Target, a DAGKc domain-containing protein from Sphingomonas sp. (possibly one domain of it): MSKVQRVALLSNPQSAGSIAELPRIRAFCAEHPHVFHYEVEEAGQVGAAMRSIARIRPALLAINGGKTTVEAALTELARLSPVLPPVAVIADGKVDALRRLLERAA

Starting binder, a nanobody (VHH): DVQLVESGGGLVQPGGSLRLSCAASGDDVSIDLMGWYRQAPGKQRELVATILQGGTAVYADSVKGRFTISRDNAKNTVYLQMNSLRPEDTAVYYCNALEVPLYQISIQYWGQGTLVTVSS

The two are predicted to dock like this:
Amino acid sequence: MSKVQRVALLSNPQSAGSIAELPRIRAFCAEHPHVFHYEVEEAGQVGAAMRSIARIRPALLAINGGKTTVEAALTELARLSPVLPPVAVIADGKVDALRRLLERAA
Amino acid sequence: DVQLVESGGGLVQPGGSLRLSCAASGDDVSIDLMGWYRQAPGKQRELVATILQGGTAVYADSVKGRFTISRDNAKNTVYLQMNSLRPEDTAVYYCNALEVPLYQISIQYWGQGTLVTVSS
């Protein structure tokens, strides 16, 4: 029997639009317990978040953030994991983009 | 599609140096992460080094201080300068590239491998 496939979502929204969407993202994650949502407020916090993410061995890492956030996350992922999991970026922070991404990953 | 073309492998004495190159084909491809993995006979494939488009590099502990990774983004080419080579560095070295398109799952590419032999 297949085990629950864990998805990690790292959020560092920086635009007013993506910040405004964050409550919908949180509600979505609450309804999908295989999605582990990690929120940070700035790129400097990404390292600690990625160390937590690596411990759950996610089958997919989704990144809700801009280029700086993506670069910080990939840097830490490469340090922490000898095999990179699939990665995706939802740059605008929209819940519909997250939903569609998870449907493709299933 | 992206294709990775590796070069620079060969036979070298302990203490010697080699430089590996890997070019990604495709003029308009933006590659987020490029790097090198290696696999010795009877062992699992392991990370050697990776480098982001912005230049930040990560190294395996076993190669720190001896190997240097760099990339030329205009040529989509990654290099690995291997100094102070040891017999334990003998392996097939594989180029790796990760493309992360927005709203899509990442695409990982592998080269065919280039053999590095460190032997007296």

The site spans a strand of the target (Val87 to Ile90), the loops at either end, nearby Leu60, and helical residues including Lys67, Glu71, Leu74, Thr75, Ala78, Arg79, Ala97 and Leu101. Numbering is sequential along each chain, with no antibody scheme. All structures and binding outcomes here are predictions, unsupported by measured affinities.

At the start, the binder's CDR2 rests against the helical surface, with Leu52 on the target's Glu71 and Leu74, and Val58 on its Thr75 and Arg79. CDR3 follows the strand, where binder residues Tyr103 and Ser106 form backbone hydrogen bonds with target Val89 and Val87, respectively. Every swap is in the binder, and each design is built on and compared with the best so far, called the working design.

L52D with Y103I is predicted to bind far worse. No reliable pose emerges, so the new contacts are unknown. Aspartate would put a negative charge beside the target's Glu71, and isoleucine removes the ring that lay against its Ile90, Asp92 and Ala97. Either could be costly.

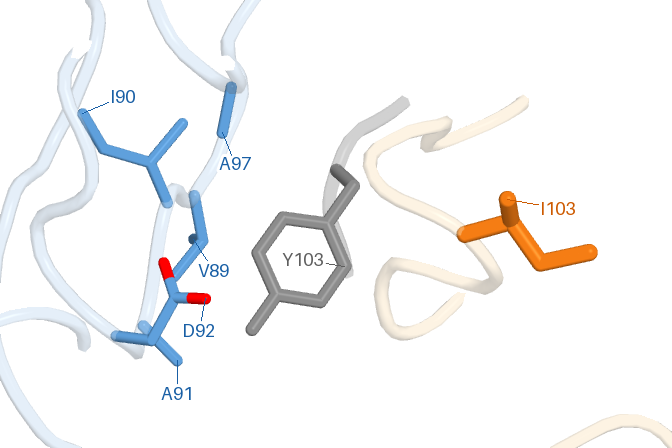
Y103I laid onto the earlier pose near target Val89 to Asp92 and Ala97, with the old side chain gray, the new one orange and target residues blue. Each close-up shows one of several predicted models, with close polar atoms joined by dashes; some don't hold up in repeat predictions, and the text doesn't count them.

A57T with S106D underperforms heavily in silico. Binder position 57 makes no lasting contact either way. Asp106 keeps serine's hydrogen bonds to the target's Val87 and adds contact with its Pro86, while the binder's Leu52 leaves target Leu74. A charge may sit poorly on this nonpolar stretch, but the contacts hardly explain so large a drop.

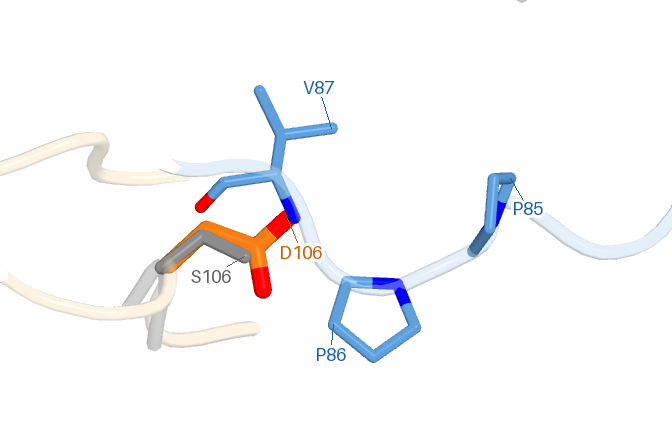
S106D beside the target's Pro85, Pro86 and Val87.

With D32Y and Y103N, predicted affinity is far lower. The complex cannot be placed with confidence. In CDR1, a bulky ring replaces an aspartate that only grazed the target's Leu74, and in CDR3 a small amide replaces the tyrosine ring. Their effects cannot be separated.

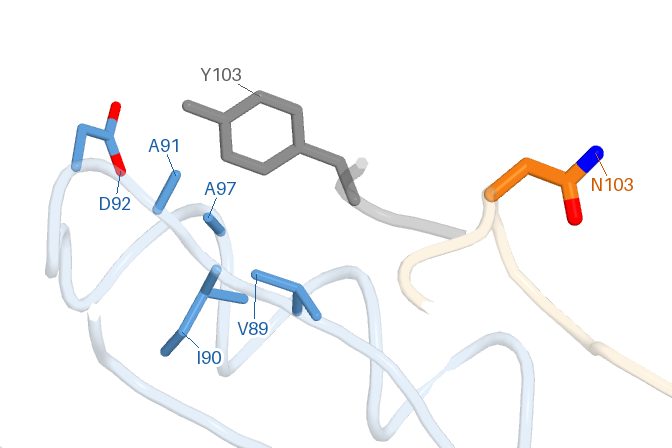
Y103N laid onto the earlier pose, near the target's Val89 to Asp92 and Ala97.

T56S with V100W is predicted to bind much worse. Again there is no dependable pose. The binder's Thr56 only brushed target Thr75, and its Val100 lay lightly against target Val87 to Val89. Serine merely drops a methyl group, so crowding of the strand by tryptophan is the likelier cause.

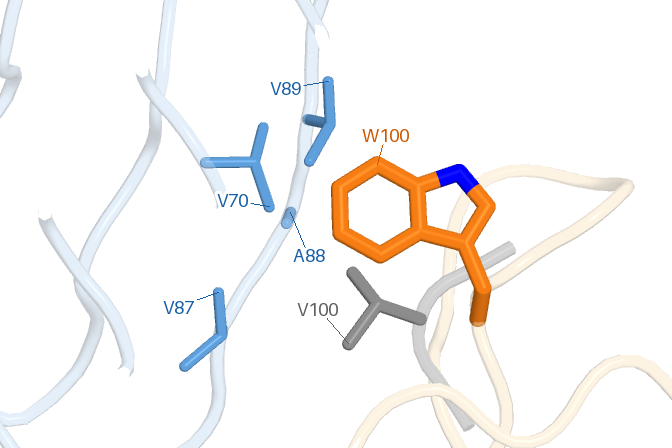
V100W laid onto the earlier pose, near the target's Val70 and Val87 to Val89.

Combining L33H and Y103M gives much lower predicted affinity. His33, like the leucine, scarcely reaches the target's Leu84. Met103 keeps the backbone hydrogen bonds and trades contact with target Asp92 for Ala91. The binder's Leu102 also gains Ala91, while its Leu52 loses target Leu74. These modest shifts leave the large loss unexplained.

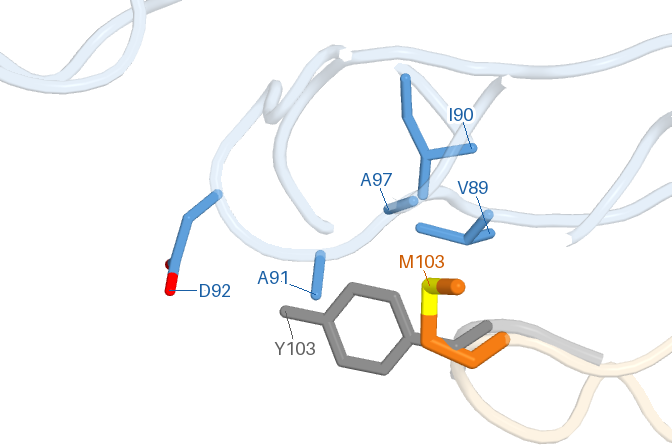
Y103M with the target's Val89 to Asp92 and Ala97.

L102F with S106A underperforms by a wide margin in silico. The pose is too uncertain to read. Phenylalanine adds bulk where leucine met the target's Val89, and alanine lacks the hydroxyl that bonded to the backbone of its Val87. Both are plausible costs.

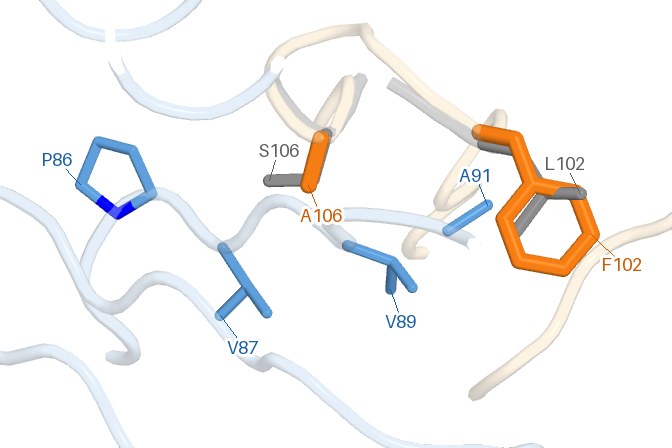
L102F and S106A near the target's Pro86, Val87, Val89 and Ala91.

L52V with P101Y is predicted to bind better. Val52 keeps contact with the target's Glu71 and gives up its Leu74. Next to it, binder Gln53 gains a hydrogen bond to target Lys67, and the backbone of binder Gly54 gains one to Glu71, perhaps because the shorter valine lets CDR2 settle closer. Tyr101 forms a backbone hydrogen bond with target Val89, where proline had no steady contact and no backbone NH to offer. The binder's Tyr103 loses contact with target Asp92. The swaps share the credit, and both enter the working design.

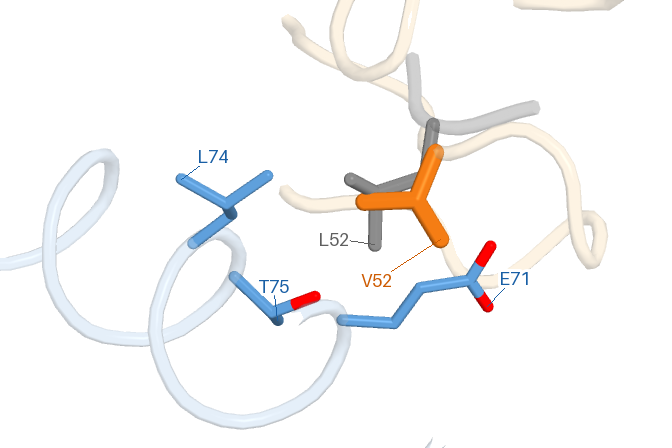
L52V with the target's Glu71, Leu74 and Thr75.

L98V with I105P leaves predicted affinity about the same. Binder position 98 stays peripheral, grazing the target's Leu84 instead of Leu74 and Val87. Ile105 lies on target Pro86 and Ala105 in the working design, whereas Pro105 lies on Leu60. One nonpolar contact seems to substitute for another, and neither swap is kept.

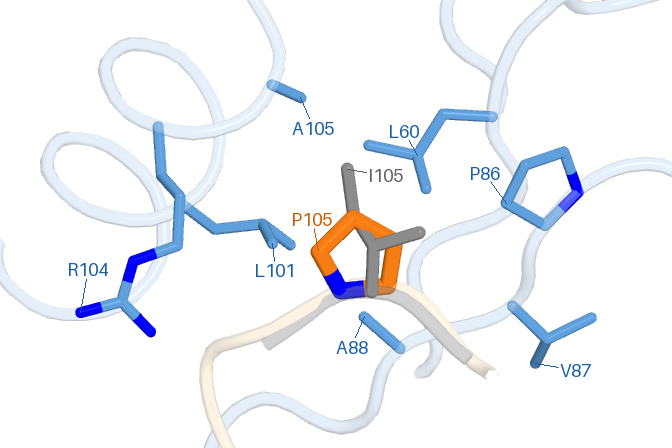
I105P among target residues including Leu60, Pro86, Leu101 and Ala105.

G54S with I105P performs about level with the working design in silico. Ser54 keeps the backbone hydrogen bond to the target's Glu71 and adds one through its hydroxyl, and the backbone of binder Gln53 bonds there too. Pro105 rests on target Leu60 and Leu101. The extra bonds bring no clear gain, possibly because they only replace bonds to water, and the working design stands.

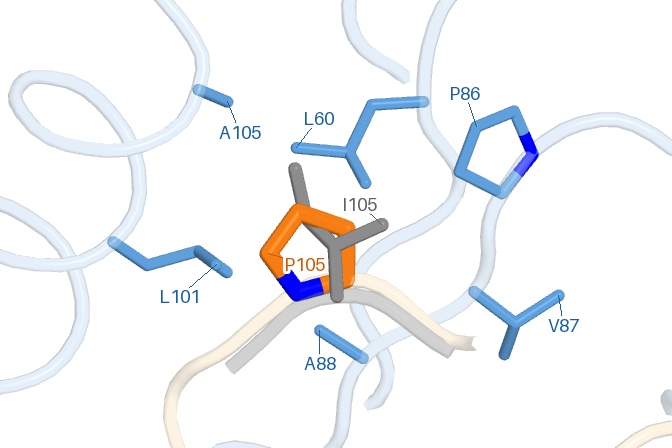
I105P near the target's Leu60, Pro86 to Ala88, Leu101 and Ala105.

For L102S with Y103W, predicted binding is essentially unchanged. Ser102 still touches the target's Val89. Trp103 keeps its backbone bond to target Arg104 but loses the one to Val89, along with the packing on Ile90 and Ala97. New contact between binder Val100 and target Ala88 may compensate. The swaps are not carried forward.

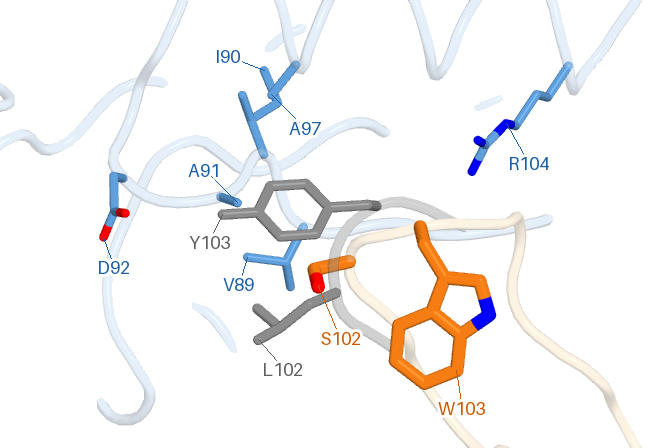
L102S and Y103W with the target's Val89 to Asp92, Ala97 and Arg104.

Y103F with S106K is predicted to bind far worse. Phe103 lies against the target's Ala91, Ala97 and Arg100 without tyrosine's hydrogen bonds, and Lys106 only skims target Pro86 and Val87. Binder Tyr101 also loses its bond to target Val89. The pairing of CDR3 with the strand thus comes apart, which probably outweighs new packing by the binder's Leu98 and Val100.

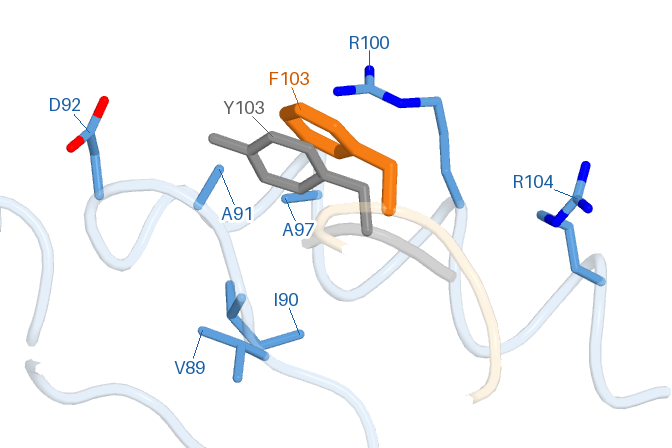
Y103F with the target's Val89 to Asp92, Ala97, Arg100 and Arg104.

Y103D with Q104A outperforms the working design in silico. Asp103 keeps the backbone bond to the target's Val89 and gives up Ile90, Ala97 and Arg104. Instead it touches target Ala91 and hydrogen-bonds to its backbone, a natural role for a short carboxylate facing an exposed NH. Ala104, like the glutamine, makes only glancing contact. Binder Leu102 gains target Ala91, and binder Ile105 packs on target Leu60 and Leu101, suggesting a better seated loop. Both swaps join the working design.

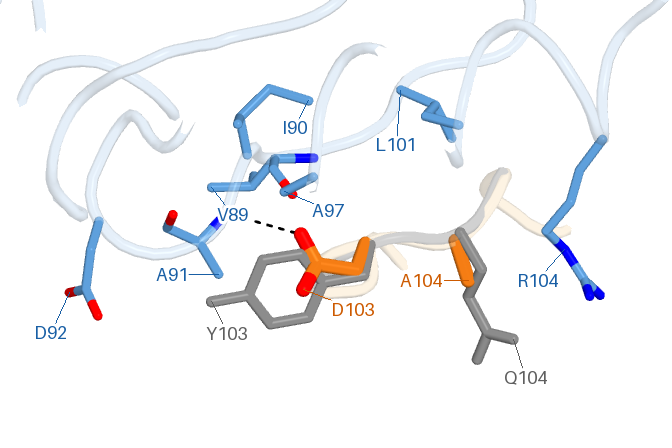
Y103D and Q104A with the target's Val89 to Asp92, Ala97, Leu101 and Arg104.

D32S with T56S makes little difference to predicted affinity. Before and after, these binder positions just brush the target's Leu74 and Thr75, respectively, so small side chains probably have little to gain or lose here. Neither swap is retained.

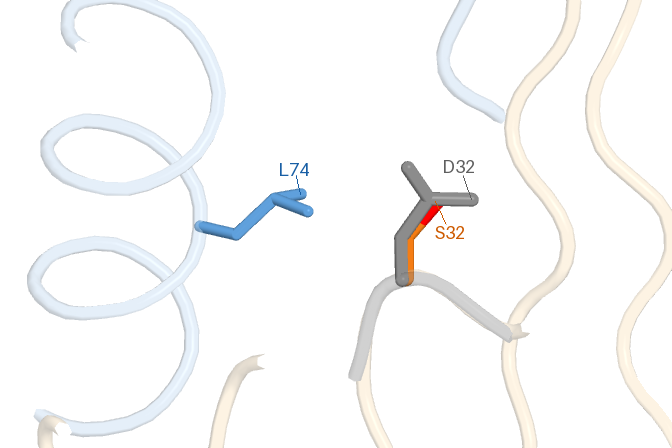
D32S near the target's Leu74.

With V100I and D103A, predicted affinity is lower. Ile100 packs on the target's Leu74 and Val87 as valine does. Ala103 keeps the backbone bond to target Val89 and picks up one to Arg104, but has no side chain able to bond to Ala91. Binder Tyr101 loses its Val89 bond as well, so the carboxylate may help hold the loop in place.

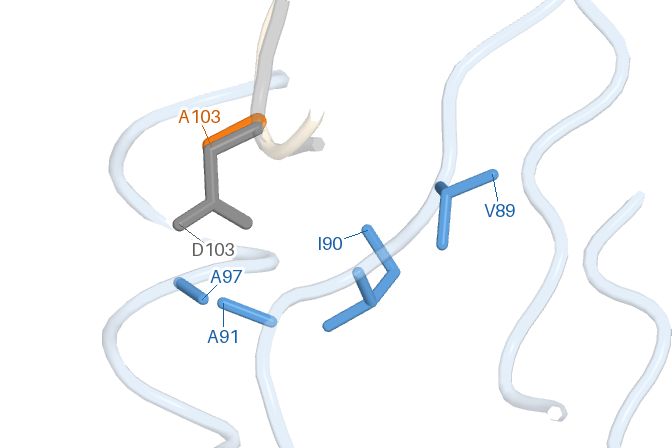
D103A with the target's Val89 to Ala91 and Ala97.

V100I with L102T is predicted to bind about as well as the working design. Ile100 again matches valine's contacts, while Thr102 keeps the target's Ala91 and loses Val89. In CDR2, Val58 replaces Thr50 against target Ala78, and Gln53 adds a backbone bond to target Glu71. Since isoleucine is tolerated here, D103A is the likelier cause of the preceding loss. The working design stays as it is.

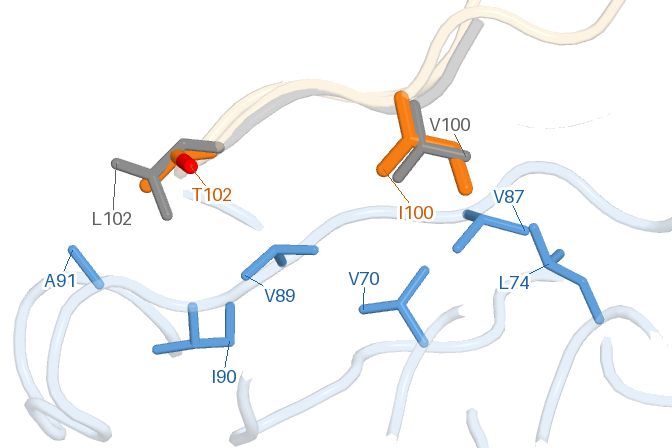
V100I and L102T with the target's Val70, Leu74, Val87 and Val89 to Ala91.

V52R with L102V underperforms sharply in silico. Val102 preserves leucine's contacts with the target's Val89 and Ala91. Arg52 touches target Glu71 but forms no salt bridge, and binder Gln53 and Gly54 lose their hydrogen bonds to target Lys67 and Glu71. The long side chain probably displaces CDR2, despite the seemingly complementary charge.

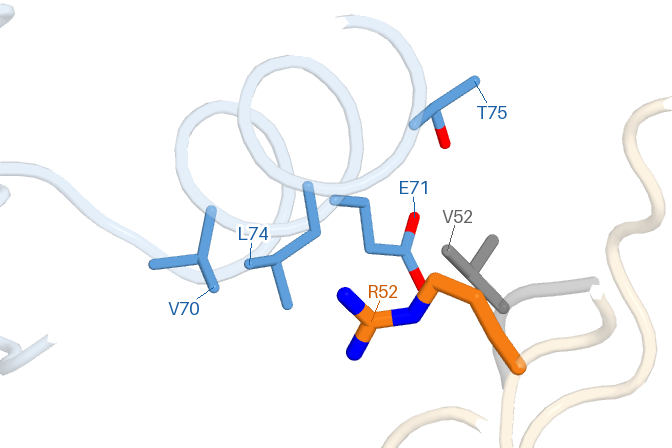
V52R with the target's Val70, Glu71, Leu74 and Thr75.

The best design overall carries L52V, P101Y, Y103D and Q104A. It has a confidently modelled interface and is predicted to bind far better than the start.

Final sequence: DVQLVESGGGLVQPGGSLRLSCAASGDDVSIDLMGWYRQAPGKQRELVATIVQGGTAVYADSVKGRFTISRDNAKNTVYLQMNSLRPEDTAVYYCNALEVYLDAISIQYWGQGTLVTVSS

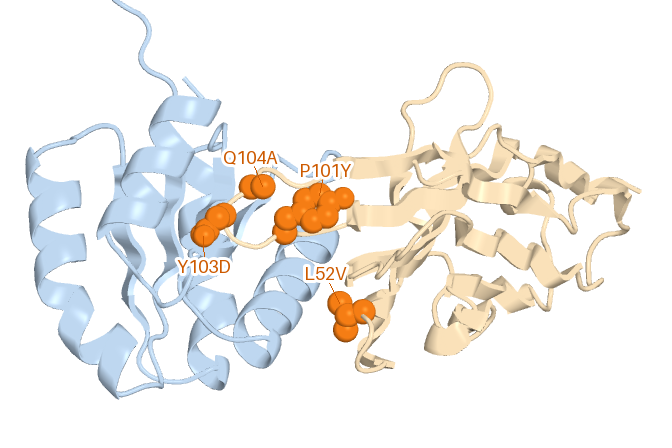
The whole final complex, with the target pale blue, the binder pale orange and side chains that differ from the start as orange spheres.

For this target, the predictions favor a CDR3 that pairs with the exposed strand, with binder positions 101 and 103 bonding to target Val89 and position 106 to Val87. That suggests a residue with a free backbone NH at 101, aspartate at 103 to reach the backbone of target Ala91, and serine at 106. Valine or isoleucine suits binder position 100, against target Leu74 and Val87, and a nonpolar residue suits 105, against target Leu60 and Leu101. Position 102 tolerates leucine, serine or threonine, and the best design has alanine at 104.

In CDR2, the predictions favor a compact, nonpolar residue at 52, with Gln53 and Gly54 free to bond to the target's Lys67 and Glu71. Thr50 and Val58 cover target Ala78, Thr75 and Arg79. They disfavor charge at binder positions 52 and 106, large rings at 100 and 102, and changes that undo the strand pairing. Because every swap comes paired with another, these single-position preferences remain inferences.